# Substitutions in a nanobody directed at an RloB-like protein

Target, an RloB-like protein from Bacteroidota: MIQRKRGYKRETQNNLLRDYKLFAIACEGGKREPQYFRLFEFLSTRIKVDIIEEKIQDEELLQKFETKSAPKWVLDRAVKYIEQEGLIDEDELWFVMDIDRWSLKQIREMINYCLDKPIWNIVLSNPCFEVWLFLHKKENFNNSKSNQCNEFKEEISSFDSEGYNPLNFITLIKDAVINAKALDTNPVNEIPSLKETKVYKLAESILKFVSEKQFTEFVKEKHPQLIKESIKNGKKNKKNISKK

Starting nanobody (VHH), numbered sequentially along the chain: DVQLVESGGGLVQPGGSLRLSCAASGFTVSYSVMGWFRQAPGKEREFIGAINAFSGRTYYADSEQGRFTISRDNSKNTLYLQMNSLRPEDTAVYYCAKSRRYVRRLTSPEDYDYWGQGTLVTVSS

Predicted complex (target, then binder):
């Protein structure tokens, strides 16, 4: 008899499979978010990161996402991904969304869909993801005049002479969590105020699987290797370098 | 903790109908992959059908097409198996099961992680 009555597969005490988590990230078509979140796999062998849009080949769903048909198509794509890849209860799916690209009605619909469901999560940035990136480098916005997403995008590009490189942000993720939490005026509300971001909640969830030792090893050993590899791979395209 | 309790089994005549219930606790039936299996004396546990979590689509073993229907009631957190046109070879212990996986087609007992105690269905004149 192989089946157990209580329905559990024995989680072996010496088996790291229970520490293994898949974080599935649903991004809004921007290229900075996928480049950034892929790097989380390098923080720990106990973390896997999928960018949902790269795993789904349904052209109808991809096309409608690009036209910003909101909740129906975003949600249908996520359901297809979950069933195709076979996520489990312990895995997490996170929508990472910019407030400036959606109506409040659409945002509330997405929040309500994720509420009370296993594996479904949503984090919003106001106006956009670049608020999260900014808080890696700066404690607050006191010395920034940016208010609109395009202004933040330009400001992020200016932090490095070669433009945006997520490798220059990811080592500061613990600072970003501290800074974003300090600025979050209403932590229990899913909708951030201007120049606030909830992405720190996703970062916190991932960092639970990254020990202090693993993070130190990433910064000391792996991160320099990734920087060196990005240089050696030439100048073909920076987004191709950040994929690996 | 996840618990599943089947009920509604009993003696029924050939050609009759029976509805089995699977009361669940510790999770939401409507957001889980749920399956029905049966085990006749001396045989292995046989897949009957399942319902996918978020899509809610049902699928059935080829041998059961048209006679059995899976449904669920969110307000009661309960899974159902409606069985019609019952035959003596349908005599078995019937089990409901929950998977921790969200894959579209989970037809093997090994794909399911939590099981009820079973309810006996006897089809006999």
């Amino acid at each position: 008899m192989i089946q157990r009555k209580r329905g559990y597969k024995r989680e072996t005490q010496n088996n790291l499979l229970r520490d293994y988590k898949l974080f599935a990230i649903a991004c809004e078509g921007g290229k900075r978010e996928p480049q950034y979140f892929r790097l989380f796999e390098f923080l720990s062998t106990r973390i896997k990161v999928d960018i949902i849009e790269e795993k789904i080949q349904d052209e109808e769903l991809l096309q409608k996402f690009e036209t910003k048909s909101a909740p129906k198509w975003v949600l249908d794509r996520a359901v297809k991904y979950i069933e195709q890849e076979g996520l489990i209860d312990e895995d997490e799916l996170w929508f990472v969304m910019d407030i400036d690209r959606w109506s409040l009605k659409q945002i509330r619909e997405m929040i309500n869909y994720c509420l009370d469901k296993p594996i479904w999560n949503i984090v919003l940035s106001n106006p956009c993801f670049e608020v999260w990136l900014f808080l890696h480098k700066k404690e607050n916005f006191n010395n920034s005049k940016s208010n609109q997403c395009n202004e933040f995008k330009e400001e992020i590009s200016s932090f490095d002479s070669e433009g945006y490189n997520p490798l220059n942000f990811i080592t500061l993720i613990k600072d970003a969590v501290i800074n974003a939490k300090a600025l979050d005026t209403n932590p229990v509300n899913e909708i951030p105020s201007l120049k606030e971001t909830k992405v720190y909640k996703l970062a916190e969830s991932i960092l639970k699987f990254v020990s202090e030792k693993q993070f130190t090893e990433f910064v000391k050993e792996k991160h320099p290797q990734l920087i060196k590899e990005s240089i050696k791979n030439g100048k073909k395209n920076k987004k191709n370098i950040s994929k690996k | 903790d996840v618990q599943l309790v089947e009920s509604g089994g009993g003696l029924v005549q050939p050609g009759g109908s029976l509805r089995l219930s699977c009361a669940a606790s510790g999770f939401t039936v409507s957001y889980s992959v749920m399956g029905w299996f049966r085990q006749a004396p001396g045989k292995e546990r046989e897949f009957i059908g399942a319902i996918n979590a978020f899509s809610g689509r049902t699928y059935y073993a080829d041998s059961e097409q048209g006679r059995f229907t899976i449904s669920r009631d969110n307000s009661k957190n309960t899974l159902y198996l409606q069985m019609n046109s019952l035959r003596p070879e349908d005599t078995a212990v019937y089990y409901c099961a929950k998977s921790r996986r969200y894959v579209r087609r989970l037809t093997s007992p090994e794909d399911y992680d939590y099981w009820g105690q079973g309810t006996l269905v006897t089809v006999s004149s």

All structures and binding effects described here are computed, not measured.

1. The interaction between the target and the V103H/E110S variant is predicted to benefit. In CDR3, H103 rests against target G86 just as valine does, and position 110 has no lasting target contact in either form. The pose shifts, but the contacts neither explain the gain nor assign it to one substitution. This variant becomes the parent, the running best on which further substitutions are made.

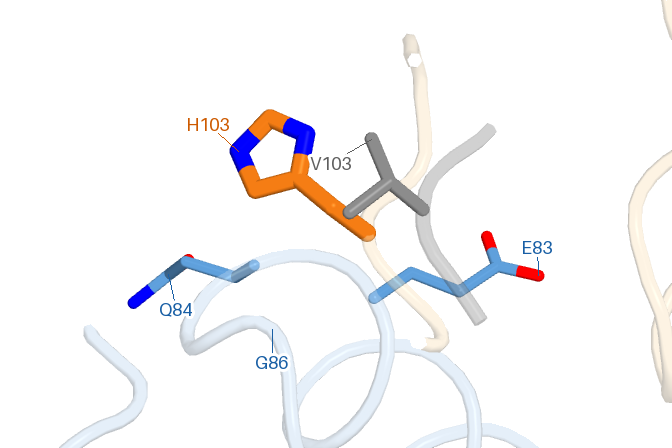
V103H near target E83, Q84 and G86, with the old side chain gray, the new one orange and target residues blue. Only one of the repeated predictions is pictured each time, with dashes for its possible hydrogen bonds; some don't hold up in repeat predictions, and the text doesn't count them.

2. When Y114L is applied, predicted binding stays essentially unchanged. Y114 in CDR3 lies against target K9, whereas leucine, in a shifted pose, finds no stable partner. The K9 contact therefore seems to contribute little. The parent keeps Y114.

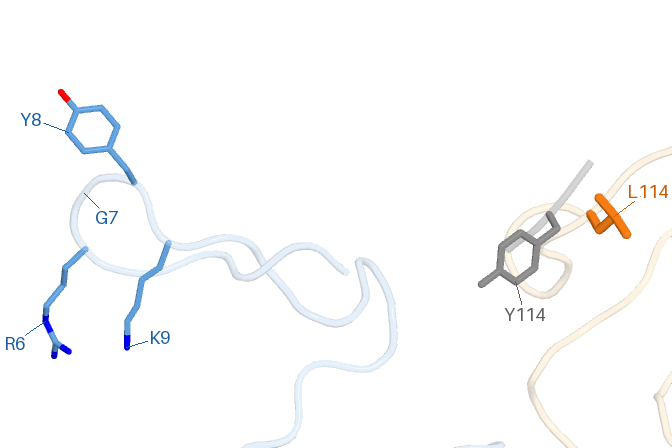
Y114L with target R6, G7, Y8 and K9.

3. In this binder, N52Y, written hereafter as N52->Y, is predicted to reduce binding. Both side chains at this CDR2 position touch target E83, but the nanobody moves and its F54 loses contact with target I119. The bulkier ring may displace CDR2 from that hydrophobic neighbor. The parent stands.

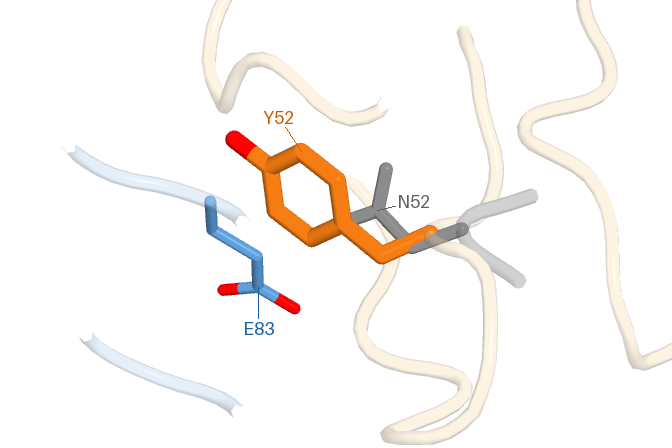
N52->Y beside target E83.

4. In the N52->H/R101->L variant, modelled recognition of the target is poorer than in the parent. H52 still meets target E83, and L101 in CDR3 preserves the contact with target I88. As the pose shifts, however, binder F54 leaves target I119 and binder R104 stops packing against target E83. The resemblance to step 3 suggests trouble with a ring at 52, although neither substitution is isolated. Both are discarded.

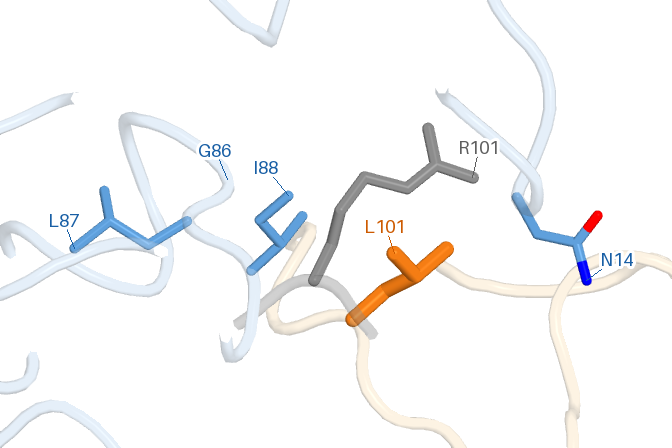
R101->L with target N14, G86, L87 and I88.

5. In terms of predicted binding, D113->S is an improvement over the parent. D113 in CDR3 only grazes target T12, and serine makes no persistent contact. A negative charge is removed and the pose changes, but direct contacts do not account for the gain. S113 is carried forward.

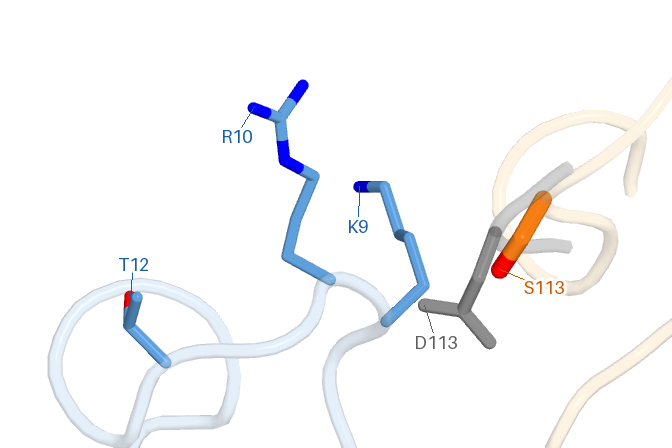
D113->S near target K9, R10 and T12.

6. The expectation for R101->F/Y102->R is a large loss in affinity. In the parent, R101 lies against target G86 and I88 and hydrogen-bonds to the G86 backbone. Binder Y102 nestles among target I82, L87, I88, D89 and I119, pairing its backbone with L87 and hydrogen-bonding to D89. The variant cannot be placed reliably. Arginine probably suits this largely hydrophobic site poorly, though either substitution could be responsible. Neither is kept.

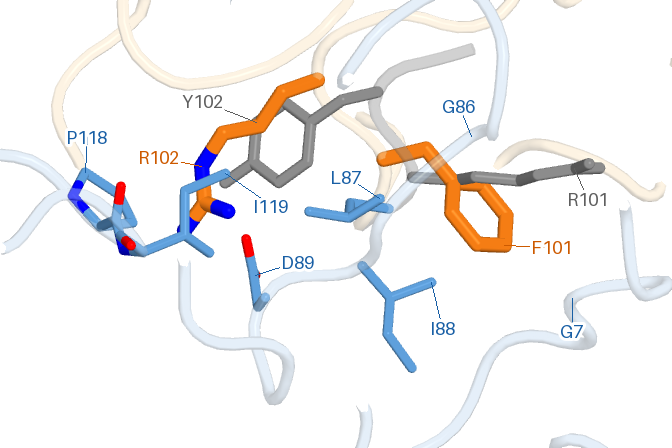
R101->F/Y102->R laid onto the parent's pose, with target G86 to D89, P118 and I119.

7. The computed interaction between the target and the R104->H variant is largely unaffected. R104 in CDR3 packs against target E83 but sits near the like-charged target R4. Histidine gives up both the packing and the charge pairing while keeping the backbone hydrogen bond to E83, and binder N52 gains a hydrogen bond to that residue. These effects may cancel, and R104 stays.

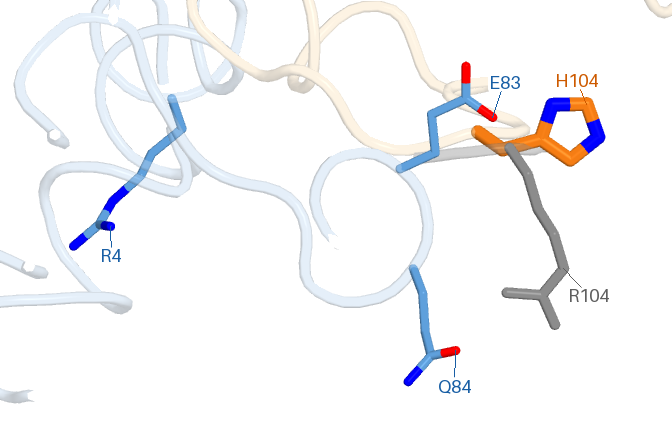
R104->H with target R4, E83 and Q84.

8. When N52->Y/R104->N is applied, binding is expected to weaken sharply. Both original residues contact target E83, and no dependable pose emerges once they are replaced. N52->Y is unfavorable alone in step 3, so it plausibly contributes, but the share due to N104 is unknown. The parent is retained.

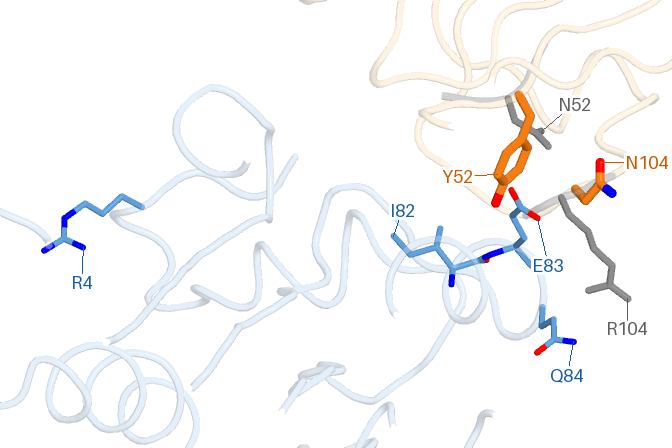
N52->Y/R104->N with target R4, I82, E83 and Q84.

9. In this binder, R100->G greatly reduces predicted binding. R100 in CDR3 forms salt bridges with target D89 and E90, and also packs and pairs its backbone with D89. With glycine, the binding mode is uncertain. The likely causes are the loss of positive charge at an acidic patch and a more flexible loop. R100 stays.

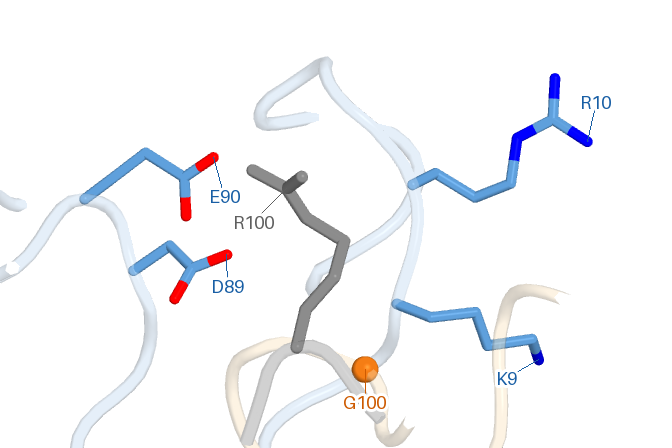
R100->G laid onto the parent's pose, with target K9, R10, D89 and E90.

10. In the N52->E/R104->S variant, predicted recognition is far poorer than in the parent. N52 and R104 both adjoin target E83, whereas the variant has no well-defined placement. A glutamate at 52 may repel E83, especially with the nearby arginine gone, but the two effects cannot be separated. The pair is dropped.

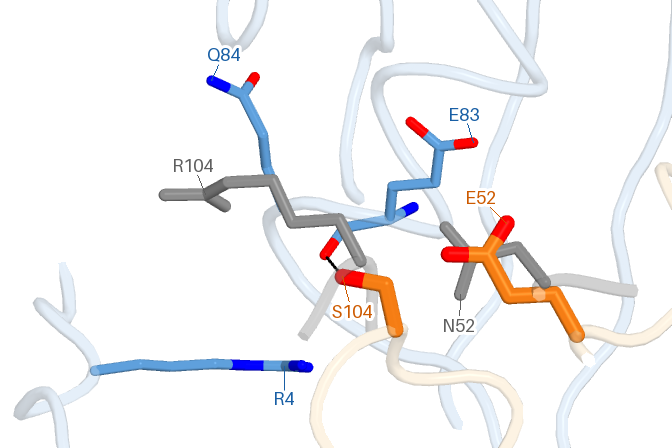
N52->E/R104->S with target R4, E83 and Q84.

11. In terms of computed binding, Y102->L/Y114->S falls far behind the parent. No reliable complex is obtained. Y114 has no lasting target contact in this parent, so suspicion falls on position 102. Leucine is hydrophobic, but lacks the flat ring that lies among target I82, L87 and I119 and the hydroxyl that can bond to target D89. The parent is unchanged.

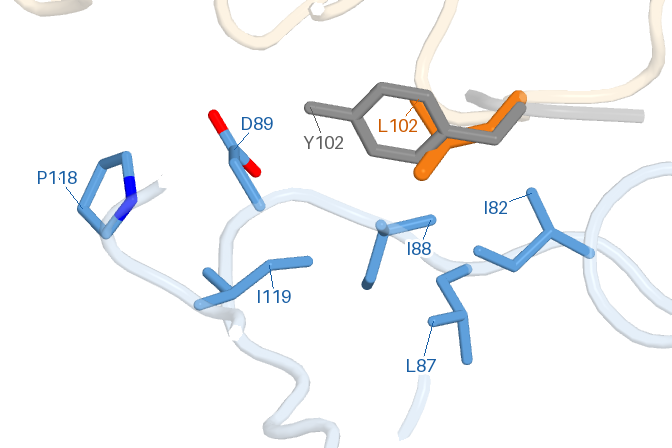
Y102->L among target I82, L87, I88, D89, P118 and I119.

12. For Y102->L/H103->P, the prediction is a large loss in affinity. The parent's Y102 contacts and the H103 contact with target G86 give way to an unresolved pose. Leucine is shared with step 11, again implicating the loss of tyrosine, though proline may also distort the loop beside its backbone bond to target L87. Neither is adopted.

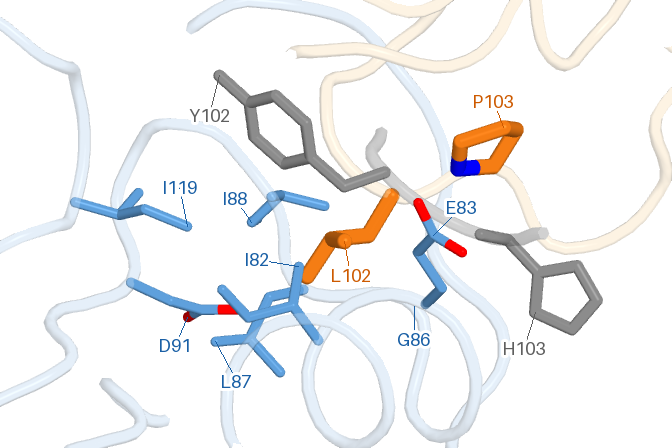
Y102->L/H103->P laid onto the parent's pose, with target I82, G86, L87, I88 and I119.

13. The interaction between the target and the R101->T variant is predicted to suffer severely. Arginine reaches across target I88 to the G86 backbone, while the threonine variant lacks a trustworthy pose. A short, beta-branched side chain may fail to cover I88, which leucine still reaches in step 4. R101 is retained.

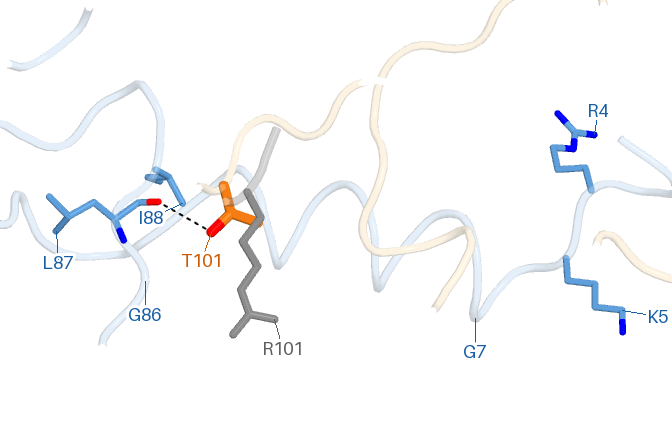
R101->T with target R4, K5, G7, G86, L87 and I88.

14. When S55->H/Y114->F is applied, modelled binding weakens greatly. S55 in CDR2 hydrogen-bonds to target E83, whereas histidine bonds to target D76 and leans on D76 and V79. Binder R57 gains a salt bridge to E83, binder R100 loses its packing against target D89, and position 114 stays disengaged. The new contacts apparently do not compensate, although the role of H55 is not isolated. The parent stands.

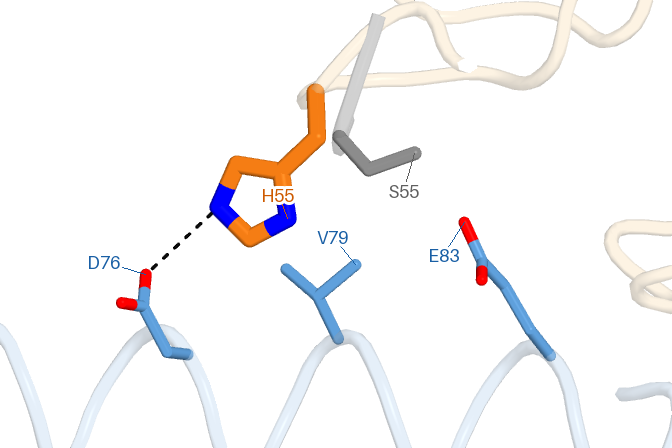
S55->H with target D76, V79 and E83.

15. In this binder, H103->N/R104->A is predicted to boost binding. N103 keeps the contact with target G86. A104 removes the positive charge near target R4 and retains both the backbone bond and, unlike H104, the packing against target E83. In the shifted pose, binder N52 gains a hydrogen bond to E83 and binder F54 leaves target V79. Relieving repulsion without losing packing may explain the gain, though N103 could contribute. Both enter the parent.

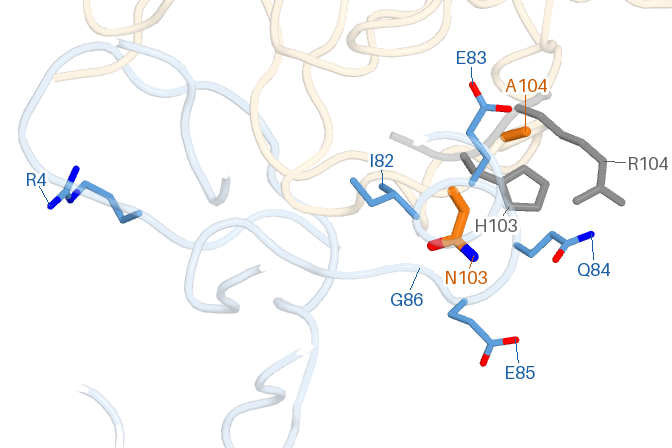
H103->N/R104->A with target R4 and I82 to G86.

16. In the S113->D variant, predicted recognition is about equal to that of the parent. The pose moves, but neither residue holds a target contact. This reversal of step 5 suggests that the benefit of serine depends on the surrounding sequence or pose. S113 remains.

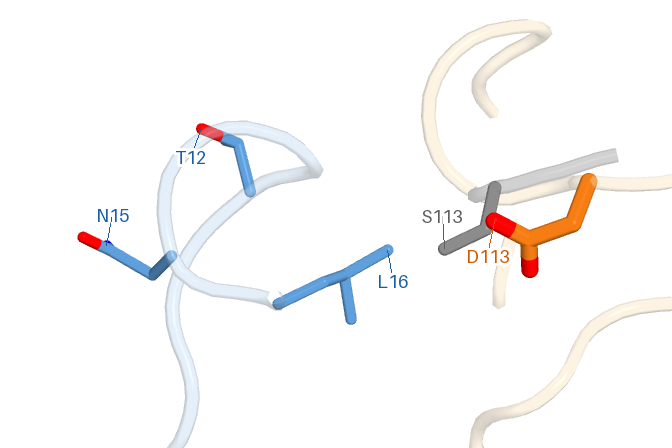
S113->D near target T12, N15 and L16.

17. In terms of expected binding, Y102->F/N103->P is a major setback relative to the parent. The variant has no credible placement on the target. Phenylalanine keeps the ring but lacks the hydroxyl to bond with target D89, and proline constrains the backbone next to target G86 and L87. Either could be responsible, and neither is kept.

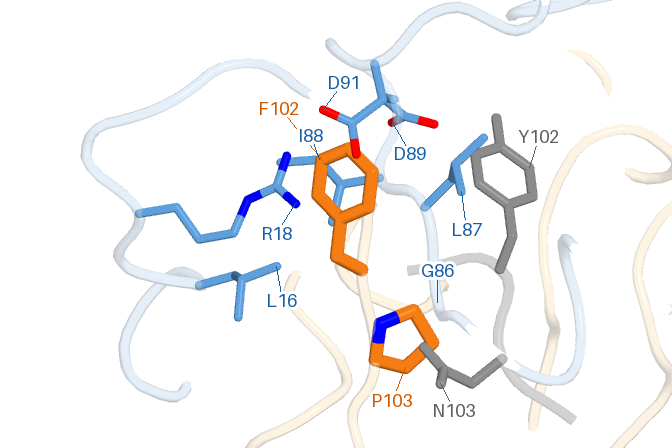
Y102->F/N103->P laid onto the parent's pose, with target G86 to D89 and D91.

The best design in the series is that of step 15, which differs from the start by V103->N/R104->A/E110->S/D113->S. It is predicted to bind far better than the start, with moderate confidence in the modelled interface.

Final nanobody: DVQLVESGGGLVQPGGSLRLSCAASGFTVSYSVMGWFRQAPGKEREFIGAINAFSGRTYYADSEQGRFTISRDNSKNTLYLQMNSLRPEDTAVYYCAKSRRYNARLTSPSDYSYWGQGTLVTVSS

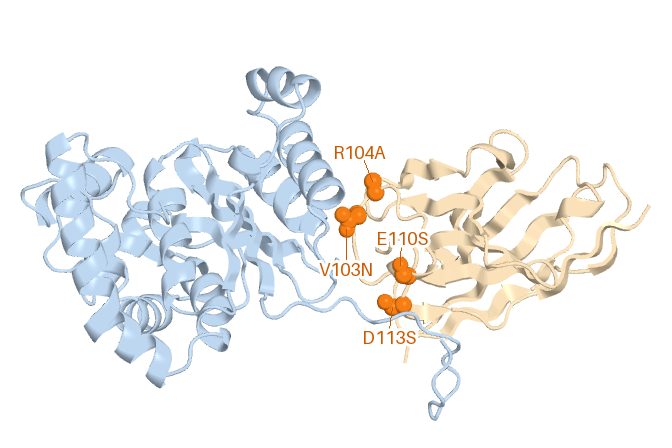
The final complex, with the target pale blue, the binder pale orange and side chains that differ from the start as orange spheres.

The predictions favor a binder whose CDR3 runs along the target loop from G86 to E90. They favor arginine at binder position 100, which together with binder K98 engages the acidic target D89 and E90. Position 101 is best served by a long side chain, preferably arginine, over target I88, and position 102 by tyrosine, which combines hydrophobic packing with a hydrogen bond to D89. Asparagine at 103 with a small, uncharged alanine at 104 is the preferred pairing beside target G86 and E83.

In CDR2, compact polar residues at 52 and 55 suit E83 on the target helix. The aromatic binder residues F54 and, in CDR1, Y31 cover target K117 to W120, though neither is varied here. Binder positions 110, 113 and 114 make little direct contact. The predictions disfavor glycine at 100, threonine at 101 and tyrosine at 52. On the evidence of paired substitutions only, they also disfavor histidine or glutamate at 52, histidine at 55, proline at 103 and replacement of Y102.